A nanobody against a bacterial HPt domain

A surface rich in methionine poses an awkward chemical problem: its side chains are greasy but flexible, and offer few strong hydrogen bonds to fix a partner in place. The site studied here, on an HPt domain-containing protein from Bacteroidota, was such a surface, mostly helical and bordered by polar residues.

Target sequence: MSEEKLYDLEQLNAIAAGNDDFVTKMVNMFLEMTPALVDRIEAGLQTQDWAEVRSAAHKMKPSVDMMGIKSLHDVVRGIEGNAKTESNLEQIPDLYFKLTDTLEKVYEQLRSR

Starting nanobody: QVQLQESGGGLVQAGGSLRLSCTTSGLTSDLSVLSWFRQAPGEEREFVGAIVMIYGVADYADSVKGRFTISRDNAKNTFYLQMNSLKTEDTAVYYCAAGEHFSSLGSEEYDYWGQGTQVTVSS

This is the structural model for those sequences.
């Protein structure tokens, strides 16, 4: 019985055209690089450095999209957009919680695949 | 309109080298991925390698790994395929292909394809 996947590698598999090493390499890069971006968002929130929050969220968009994490599509863009315009800033902590909660589950699923 | 144009193909002796170029134009956003494919007469199109822009990392089909390298020159909107230690089996039309986005709703292969450049490796 499979658990509900929070990620989807269909696009990455299509890009890789059957090169499983390529897919594995991209998954490993995501797992290695994404926690640092999350840490940058957290640090920016603590110091109210909205440029840093925006920058880290901006860089996270393509990696979340590549892993097919559909539930985070609007979350990451919401963090980026609110930080960019410095509007609705009170919403960013909730978006950040959703981001970290989902990513923690995705990391587990990707590592056990 | 996004356009990809390959160049640099030609005739080379086995053991030689060639560098192919893929010049990109008309982009509305950054590319997410650029790949090289090849097709020999009577064969299916074969993946050669790809570079994923968010990490700047490339990987290659086993048949070319260690011999071929993808690189990028951002100043010229150009990607390269450096082909070393060429074999007669590398003879094919080479295509570059690119995708602008990873869609969260579904997958399509590459959005854009070049017209191809012929590489012929003689023994």
């Amino acid at each position: 019985m499979s658990e509900e996947k929070l990620y989807d590698l269909e696009q990455l598999n299509a890009i890789a055209a059957g090169n499983d090493d390529f897919v594995t390499k991209m998954v490993n890069m995501f797992l290695e690089m994404t926690p640092a971006l999350v840490d940058r968002i957290e640090a920016g929130l603590q110091t109210q450095d909205w440029a840093e929050v925006r920058s880290a969220a901006h860089k996270m968009k393509p990696s979340v999209d590549m892993m097919g994490i559909k539930s985070l599509h609007d979350v990451v863009r919401g963090i980026e957009g609110n930080a960019k315009t410095e509007s609705n800033l009170e919403q960013i902590p909730d978006l950040y919680f959703k981001l970290t909660d989902t990513l923690e589950k995705v990391y587990e699923q990707l590592r056990s695949r | 309109q996004v356009q990809l144009q390959e160049s640099g193909g030609g005739l080379v002796q086995a053991g030689g080298s060639l560098r192919l170029s893929c010049t990109t134009s008309g982009l509305t956003s950054d590319l997410s991925v650029l790949s090289w494919f090849r097709q020999a007469p009577g064969e299916e199109r074969e993946f050669v390698g790809a570079i994923v822009m968010i990490y700047g990392v490339a990987d290659y089909a086993d048949s070319v790994k260690g011999r071929f390298t993808i690189s990028r020159d951002n100043a010229k909107n150009t990607f390269y395929l450096q082909m070393n230690s060429l074999k007669t089996e590398d003879t094919a039309v080479y295509y570059c292909a690119a995708g602008e986005h990873f869609s969260s709703l579904g997958s399509e292969e590459y959005d854009y394809w070049g017209q191809g450049t012929q590489v012929t490796v003689s023994s």

Numbering runs sequentially along each chain and follows no antibody scheme. All structures were modelled, and each effect came from comparing predicted interfaces, with nothing measured. Each candidate was built on and judged against the best design so far, called the reference.

At the start, the binder's CDR2 covered target F22, M26, M29, M33 and M66, while CDR1 and CDR3 met at target I15.

The replacement L105->R in CDR3 was strongly disfavored by the calculation. The leucine had made no steady contact with the target, yet with arginine no reliable complex was found. Lost contacts could not explain this, though the long, charged side chain may have disturbed the loop. The starting design remained the reference.

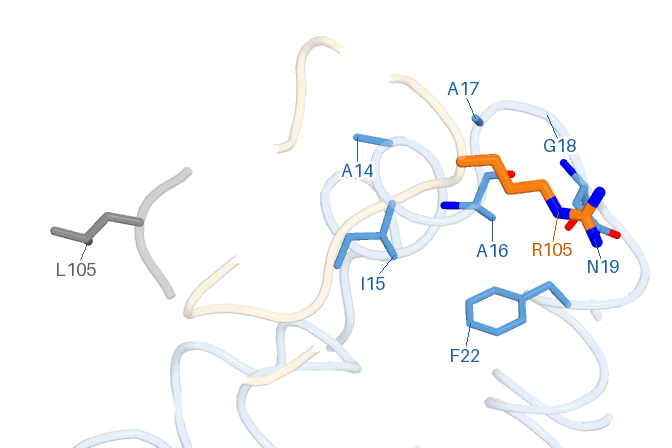
L105->R overlaid on the earlier pose near target I15, A17 and F22, with the old side chain gray, the new one orange and target residues blue. These views use one predicted model apiece and draw its polar contacts as dashes; some don't hold up in repeat predictions, and the text doesn't count them.

A58->F/F102->L/L105->I was predicted to impair binding and was dropped. In CDR2, position 58 lost its backbone hydrogen bond to target K25 and only grazed that residue. In CDR3, L102 kept target I15 and M66 but no longer reached D65, while position 105 still made no steady contact. Either loss could have mattered.

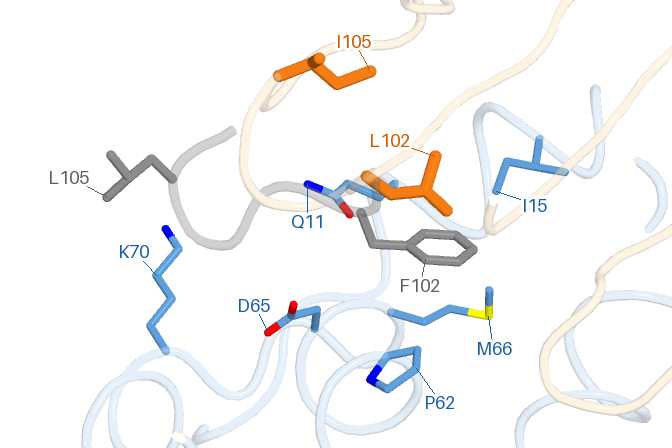
F102->L/L105->I with target I15, D65 and M66.

For Y55->M/S104->A/S107->N, the predicted effect was strongly negative, and the reference stood. Y55 in CDR2 had rested against target M26, M29, M33 and M66, whereas the CDR3 serines only brushed the polar rim. The candidate had no dependable pose. Losing the ring was a plausible cause, but the replacements were not separated.

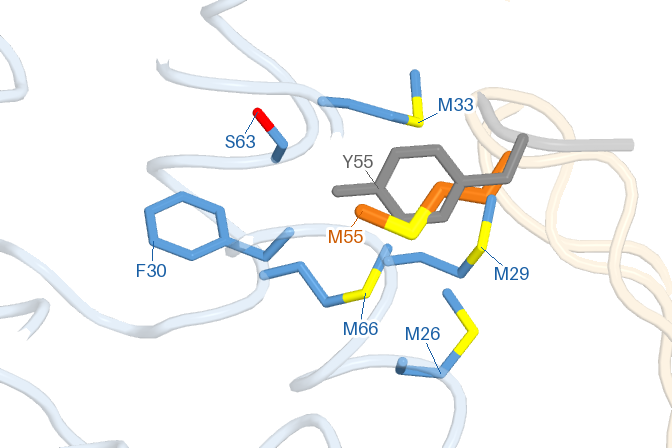
Y55->M among target M26, M29, M33 and M66.

V57->Y/S107->R/D111->E left predicted binding about the same and was not kept. In CDR2, Y57 retained the valine's packing on target K25, M26 and M29, reached F22 and hydrogen bonded to K25. R107 skimmed target A14, and position 111 stayed out of steady contact. The added contacts brought no net gain.

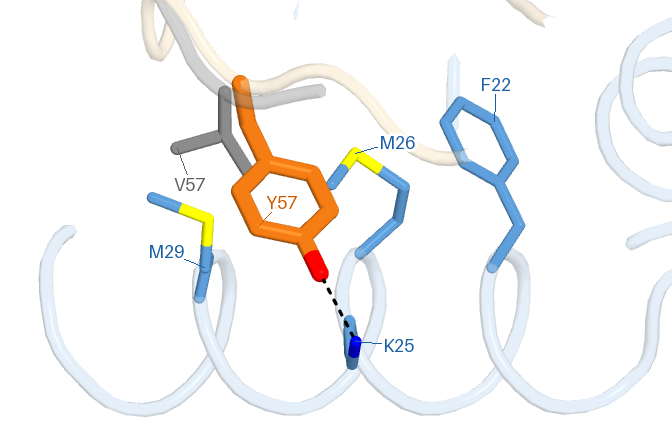
V57->Y beside target F22, K25, M26 and M29.

Y55->L alone was expected to reduce affinity sharply and was discarded. With leucine in place of the ring that had lain on the target's methionines, the complex could not be placed with confidence. Hydrophobic character was apparently not enough here.

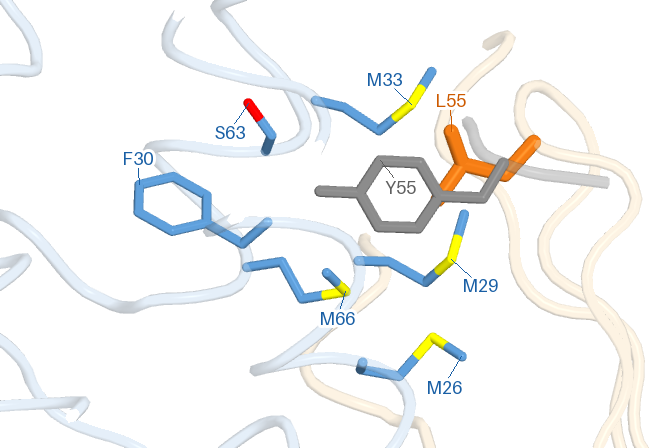
Y55->L overlaid on the earlier pose, with target M26, M29, M33 and M66.

The candidate V57->T/F102->Y/L105->F was expected to be a much weaker binder, so the reference stayed. No trustworthy pose emerged. Threonine put a hydroxyl where valine had met target M26 and M29, and tyrosine added another where F102 had met I15 and M66. Burying unpaired polar groups is costly, but the new bulk at 105 could also have contributed.

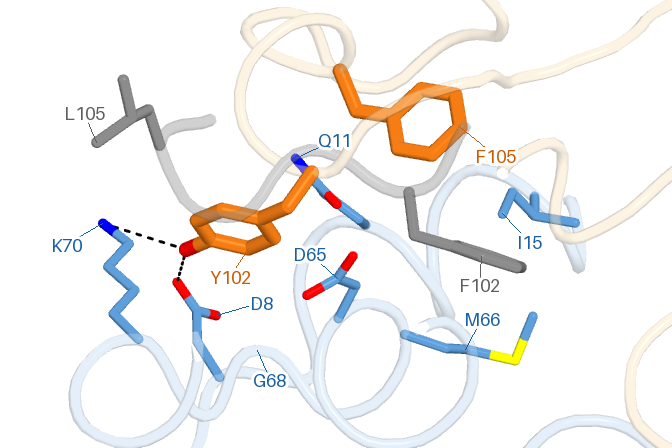
F102->Y/L105->F near target Q11, I15, D65 and M66.

S107->N by itself was neutral in the calculation and was not adopted. The serine had grazed target Q11, and the asparagine made no steady contact. This replacement was therefore unlikely to have driven the earlier loss with Y55->M/S104->A/S107->N.

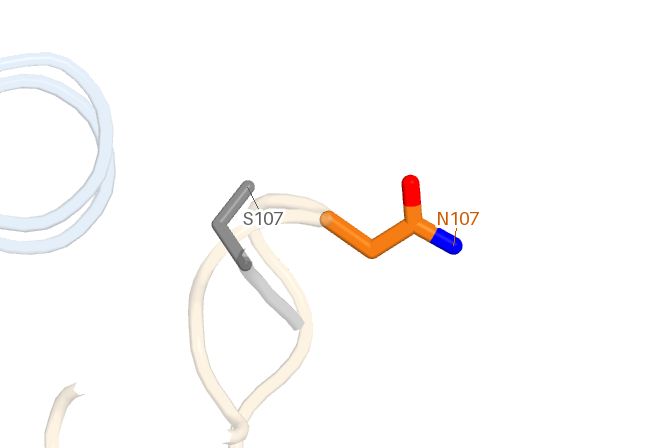
S107->N with the old binder overlaid on the new pose and no target residue close enough to draw.

L105->S made little difference to predicted binding, and the reference was unchanged. Neither residue held a steady contact, although binder E109 now packed on target A14. The leucine thus seemed dispensable, suggesting that the earlier trouble came from adding arginine.

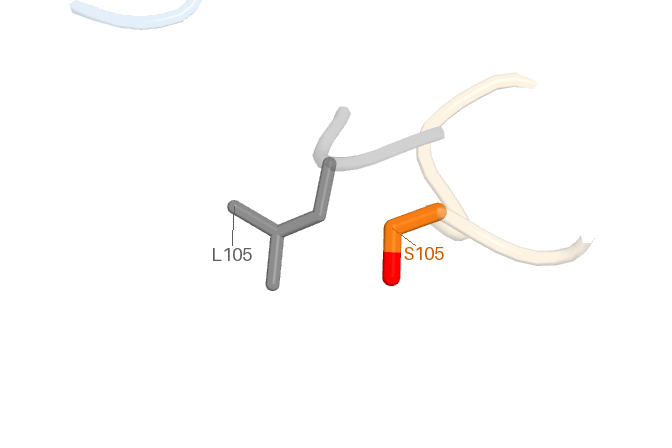
L105->S with the old binder superposed on the new pose and no target residue in range.

Y55->M/S104->Q/Y110->L was heavily disfavored by the calculation and set aside. Besides removing Y55 from the methionines, it removed Y110 in CDR3, which had packed on target I15 and hydrogen bonded to its backbone. S104 had only brushed target Q11 and K70. With no reliable pose, the loss could not be assigned to one replacement.

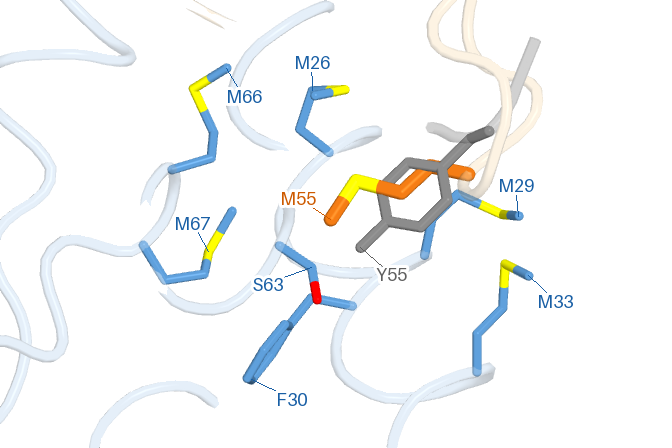
Y55->M with target M26, F30, M33 and M66.

Y55->K was predicted to impair binding severely and was not retained. The tyrosine's packing gave way to a complex with no settled arrangement. Lysine probably suited the site poorly because it offered no ring and brought a charge to a greasy patch.

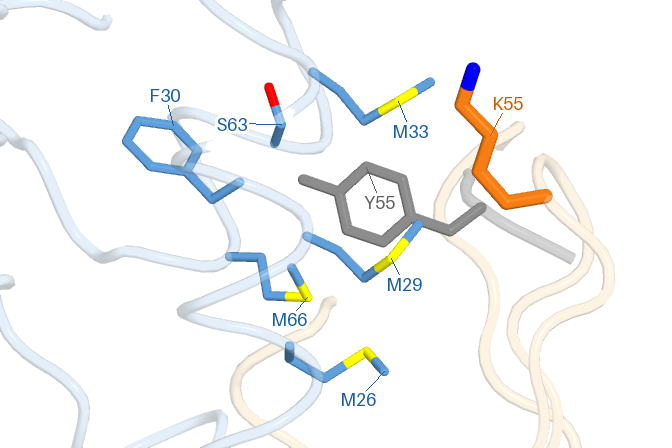
Y55->K overlaid on the earlier pose near target M26, M29, M33 and M66.

The predicted effect of Y110->A was roughly nil, and the reference was kept. Both the packing and the hydrogen bond to target I15 disappeared, and the binder shifted. Binder I54 moved from target P62 and S63 to K59, Y55 gained a hydrogen bond to S63, and framework F47 left A17. The new arrangement may have compensated for the missing tyrosine.

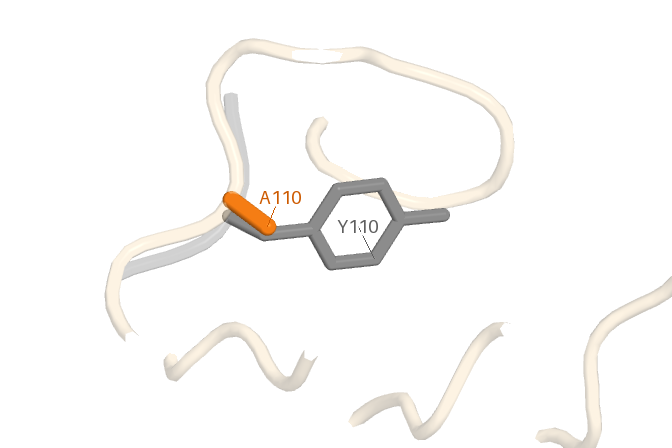
Y110->A with the old binder laid onto the new pose and no target residue near enough to show.

V57->W was expected to reduce affinity greatly and was dropped. Valine had fitted against target K25, M26 and M29, but tryptophan yielded no credible pose. Since tyrosine had been accommodated here alongside other replacements, the larger double ring may have exceeded the available space.

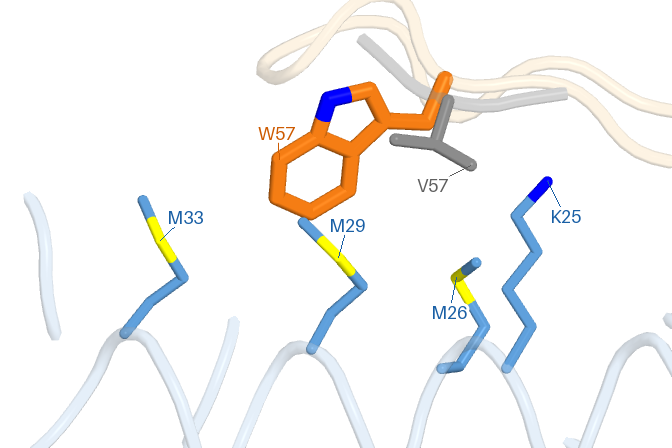
V57->W overlaid on the earlier pose beside target K25, M26 and M29.

S104->D/G106->P/S107->R was neither favored nor disfavored by the calculation and was not carried forward. Positions 104 and 106 lost their faint contact with target Q11, while R107 packed on A14 and A17. This stretch of CDR3 appeared to tolerate quite different chemistry.

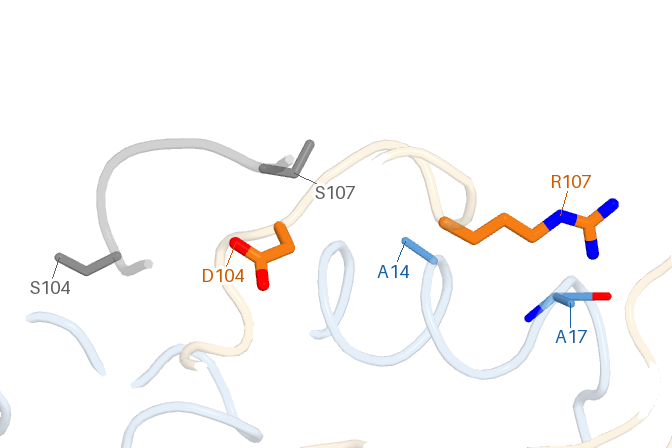
S104->D/S107->R near target A14 and A17, with the old binder overlaid on the new pose.

With Y55->F, the design was expected to be a far weaker binder, and the reference held. Only a hydroxyl was removed, yet no convincing pose remained. The reference contacts did not explain this, as they showed Y55 packing without a hydrogen bond. Taken with leucine and lysine, the result suggested that both ring and hydroxyl mattered.

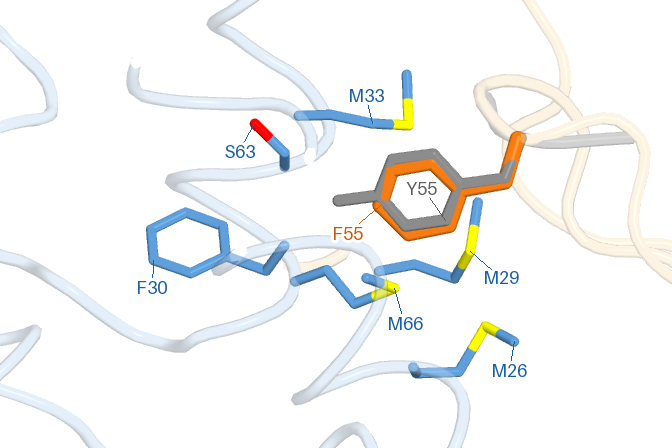
Y55->F among target M26, M29, F30 and M66.

V33->F in CDR1 was predicted to improve binding and became the new reference. Both side chains packed on target I15. The partner was unchanged, so the gain may have come from a broad ring covering the isoleucine more fully than valine could.

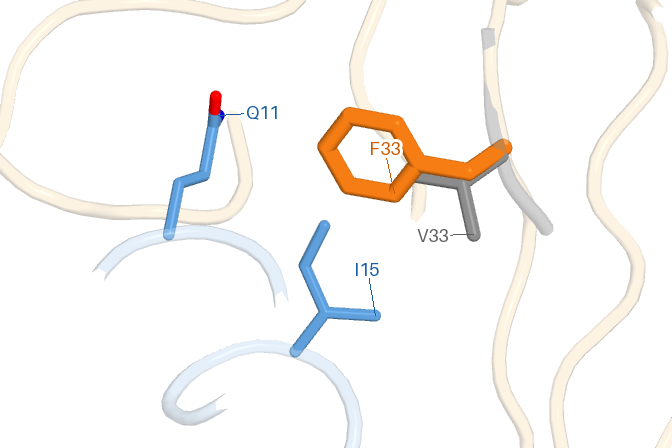
V33->F beside target Q11 and I15.

F102->W, added to that design, was expected to enhance affinity and was carried forward. The phenylalanine had by then been packing on target Q11, I15, D65 and M66, and tryptophan kept these while reaching L12. Elsewhere, binder F47 lost target A16 and N19, and binder D59 lost K25. Fuller filling of the space between I15 and M66 probably outweighed those losses.

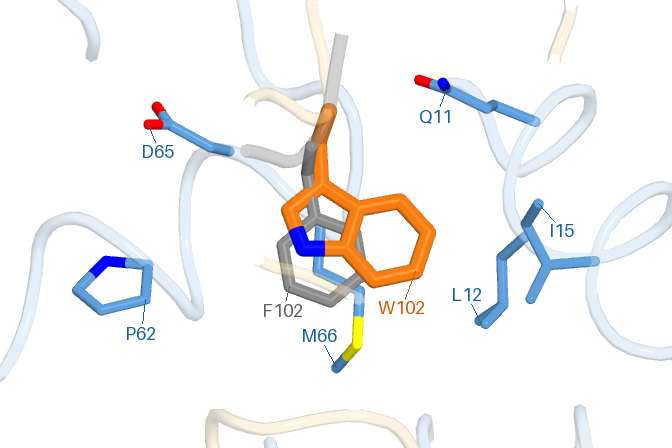
F102->W with target Q11, L12, I15, D65 and M66.

A50->L/S103->D/S104->G was favored by the calculation and gave the next reference. In CDR2, A50 had only just reached target I15, whereas leucine packed on both I15 and F22. In CDR3, D103 and G104 formed backbone hydrogen bonds to target Q11, where the serines had made little or no contact. Better hydrophobic filling and a rearranged loop could both have helped, but neither was tested alone.

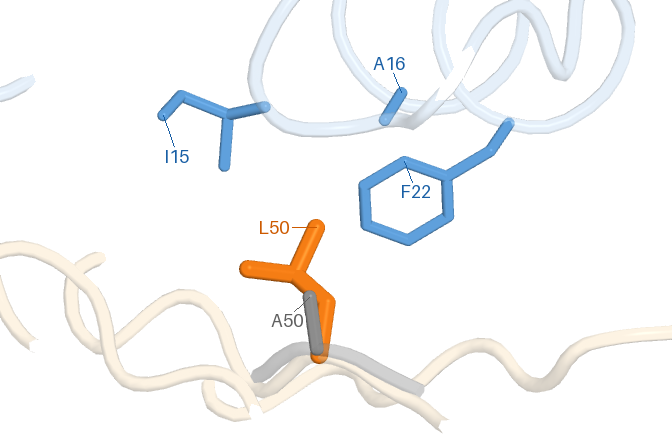
A50->L next to target I15, A16 and F22.

For F33->M, the predicted effect was large and negative, so F33 stayed. Methionine made no steady contact where the ring had packed on target I15. Other contacts changed too: binder V52 moved from target F22 to M66, I54 lost M66 and F47 lost A17, while binder D30 met target H58 and Y55 hydrogen bonded to S63. A flexible chain seemed less able to hold I15 than either phenylalanine or branched valine.

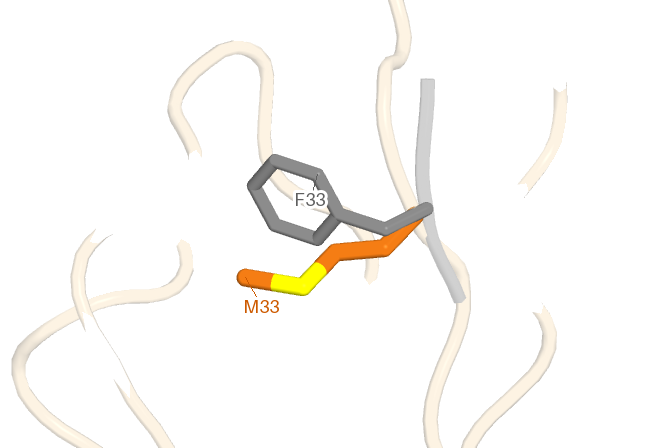
F33->M with the old binder overlaid on the new pose and no target residue within drawing distance.

The best design overall carried V33->F/A50->L/F102->W/S103->D/S104->G. Its interface was modelled with confidence, and it was expected to be a much stronger binder than the starting nanobody.

Final sequence: QVQLQESGGGLVQAGGSLRLSCTTSGLTSDLSFLSWFRQAPGEEREFVGLIVMIYGVADYADSVKGRFTISRDNAKNTFYLQMNSLKTEDTAVYYCAAGEHWDGLGSEEYDYWGQGTQVTVSS

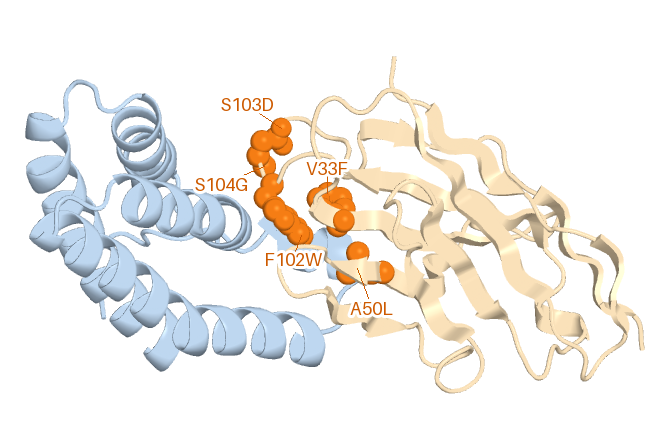
The whole final complex, with the target pale blue, the binder pale orange and side chains that differ from the start as orange spheres.

For this target, the predictions favored firm, well-fitted hydrophobic side chains around I15 and F22. On the binder, that meant phenylalanine at 33 and tryptophan at 102, the latter spanning target L12, I15 and M66. Leucine at 50 and the D103/G104 backbone bonds to target Q11 were favored as a group. Against the target's methionines, the predictions called for tyrosine specifically at 55, flanked in the best design by the aliphatic V52, I54 and V57.

The calculations argued against replacing Y55, even with phenylalanine, and against tryptophan at 57, methionine at 33 and arginine at 105. Binder positions 106, 107, 110 and 111 tolerated some replacements without predicted gain. Extra bulk was favored around target I15, while at binder position 57 it brought no predicted benefit.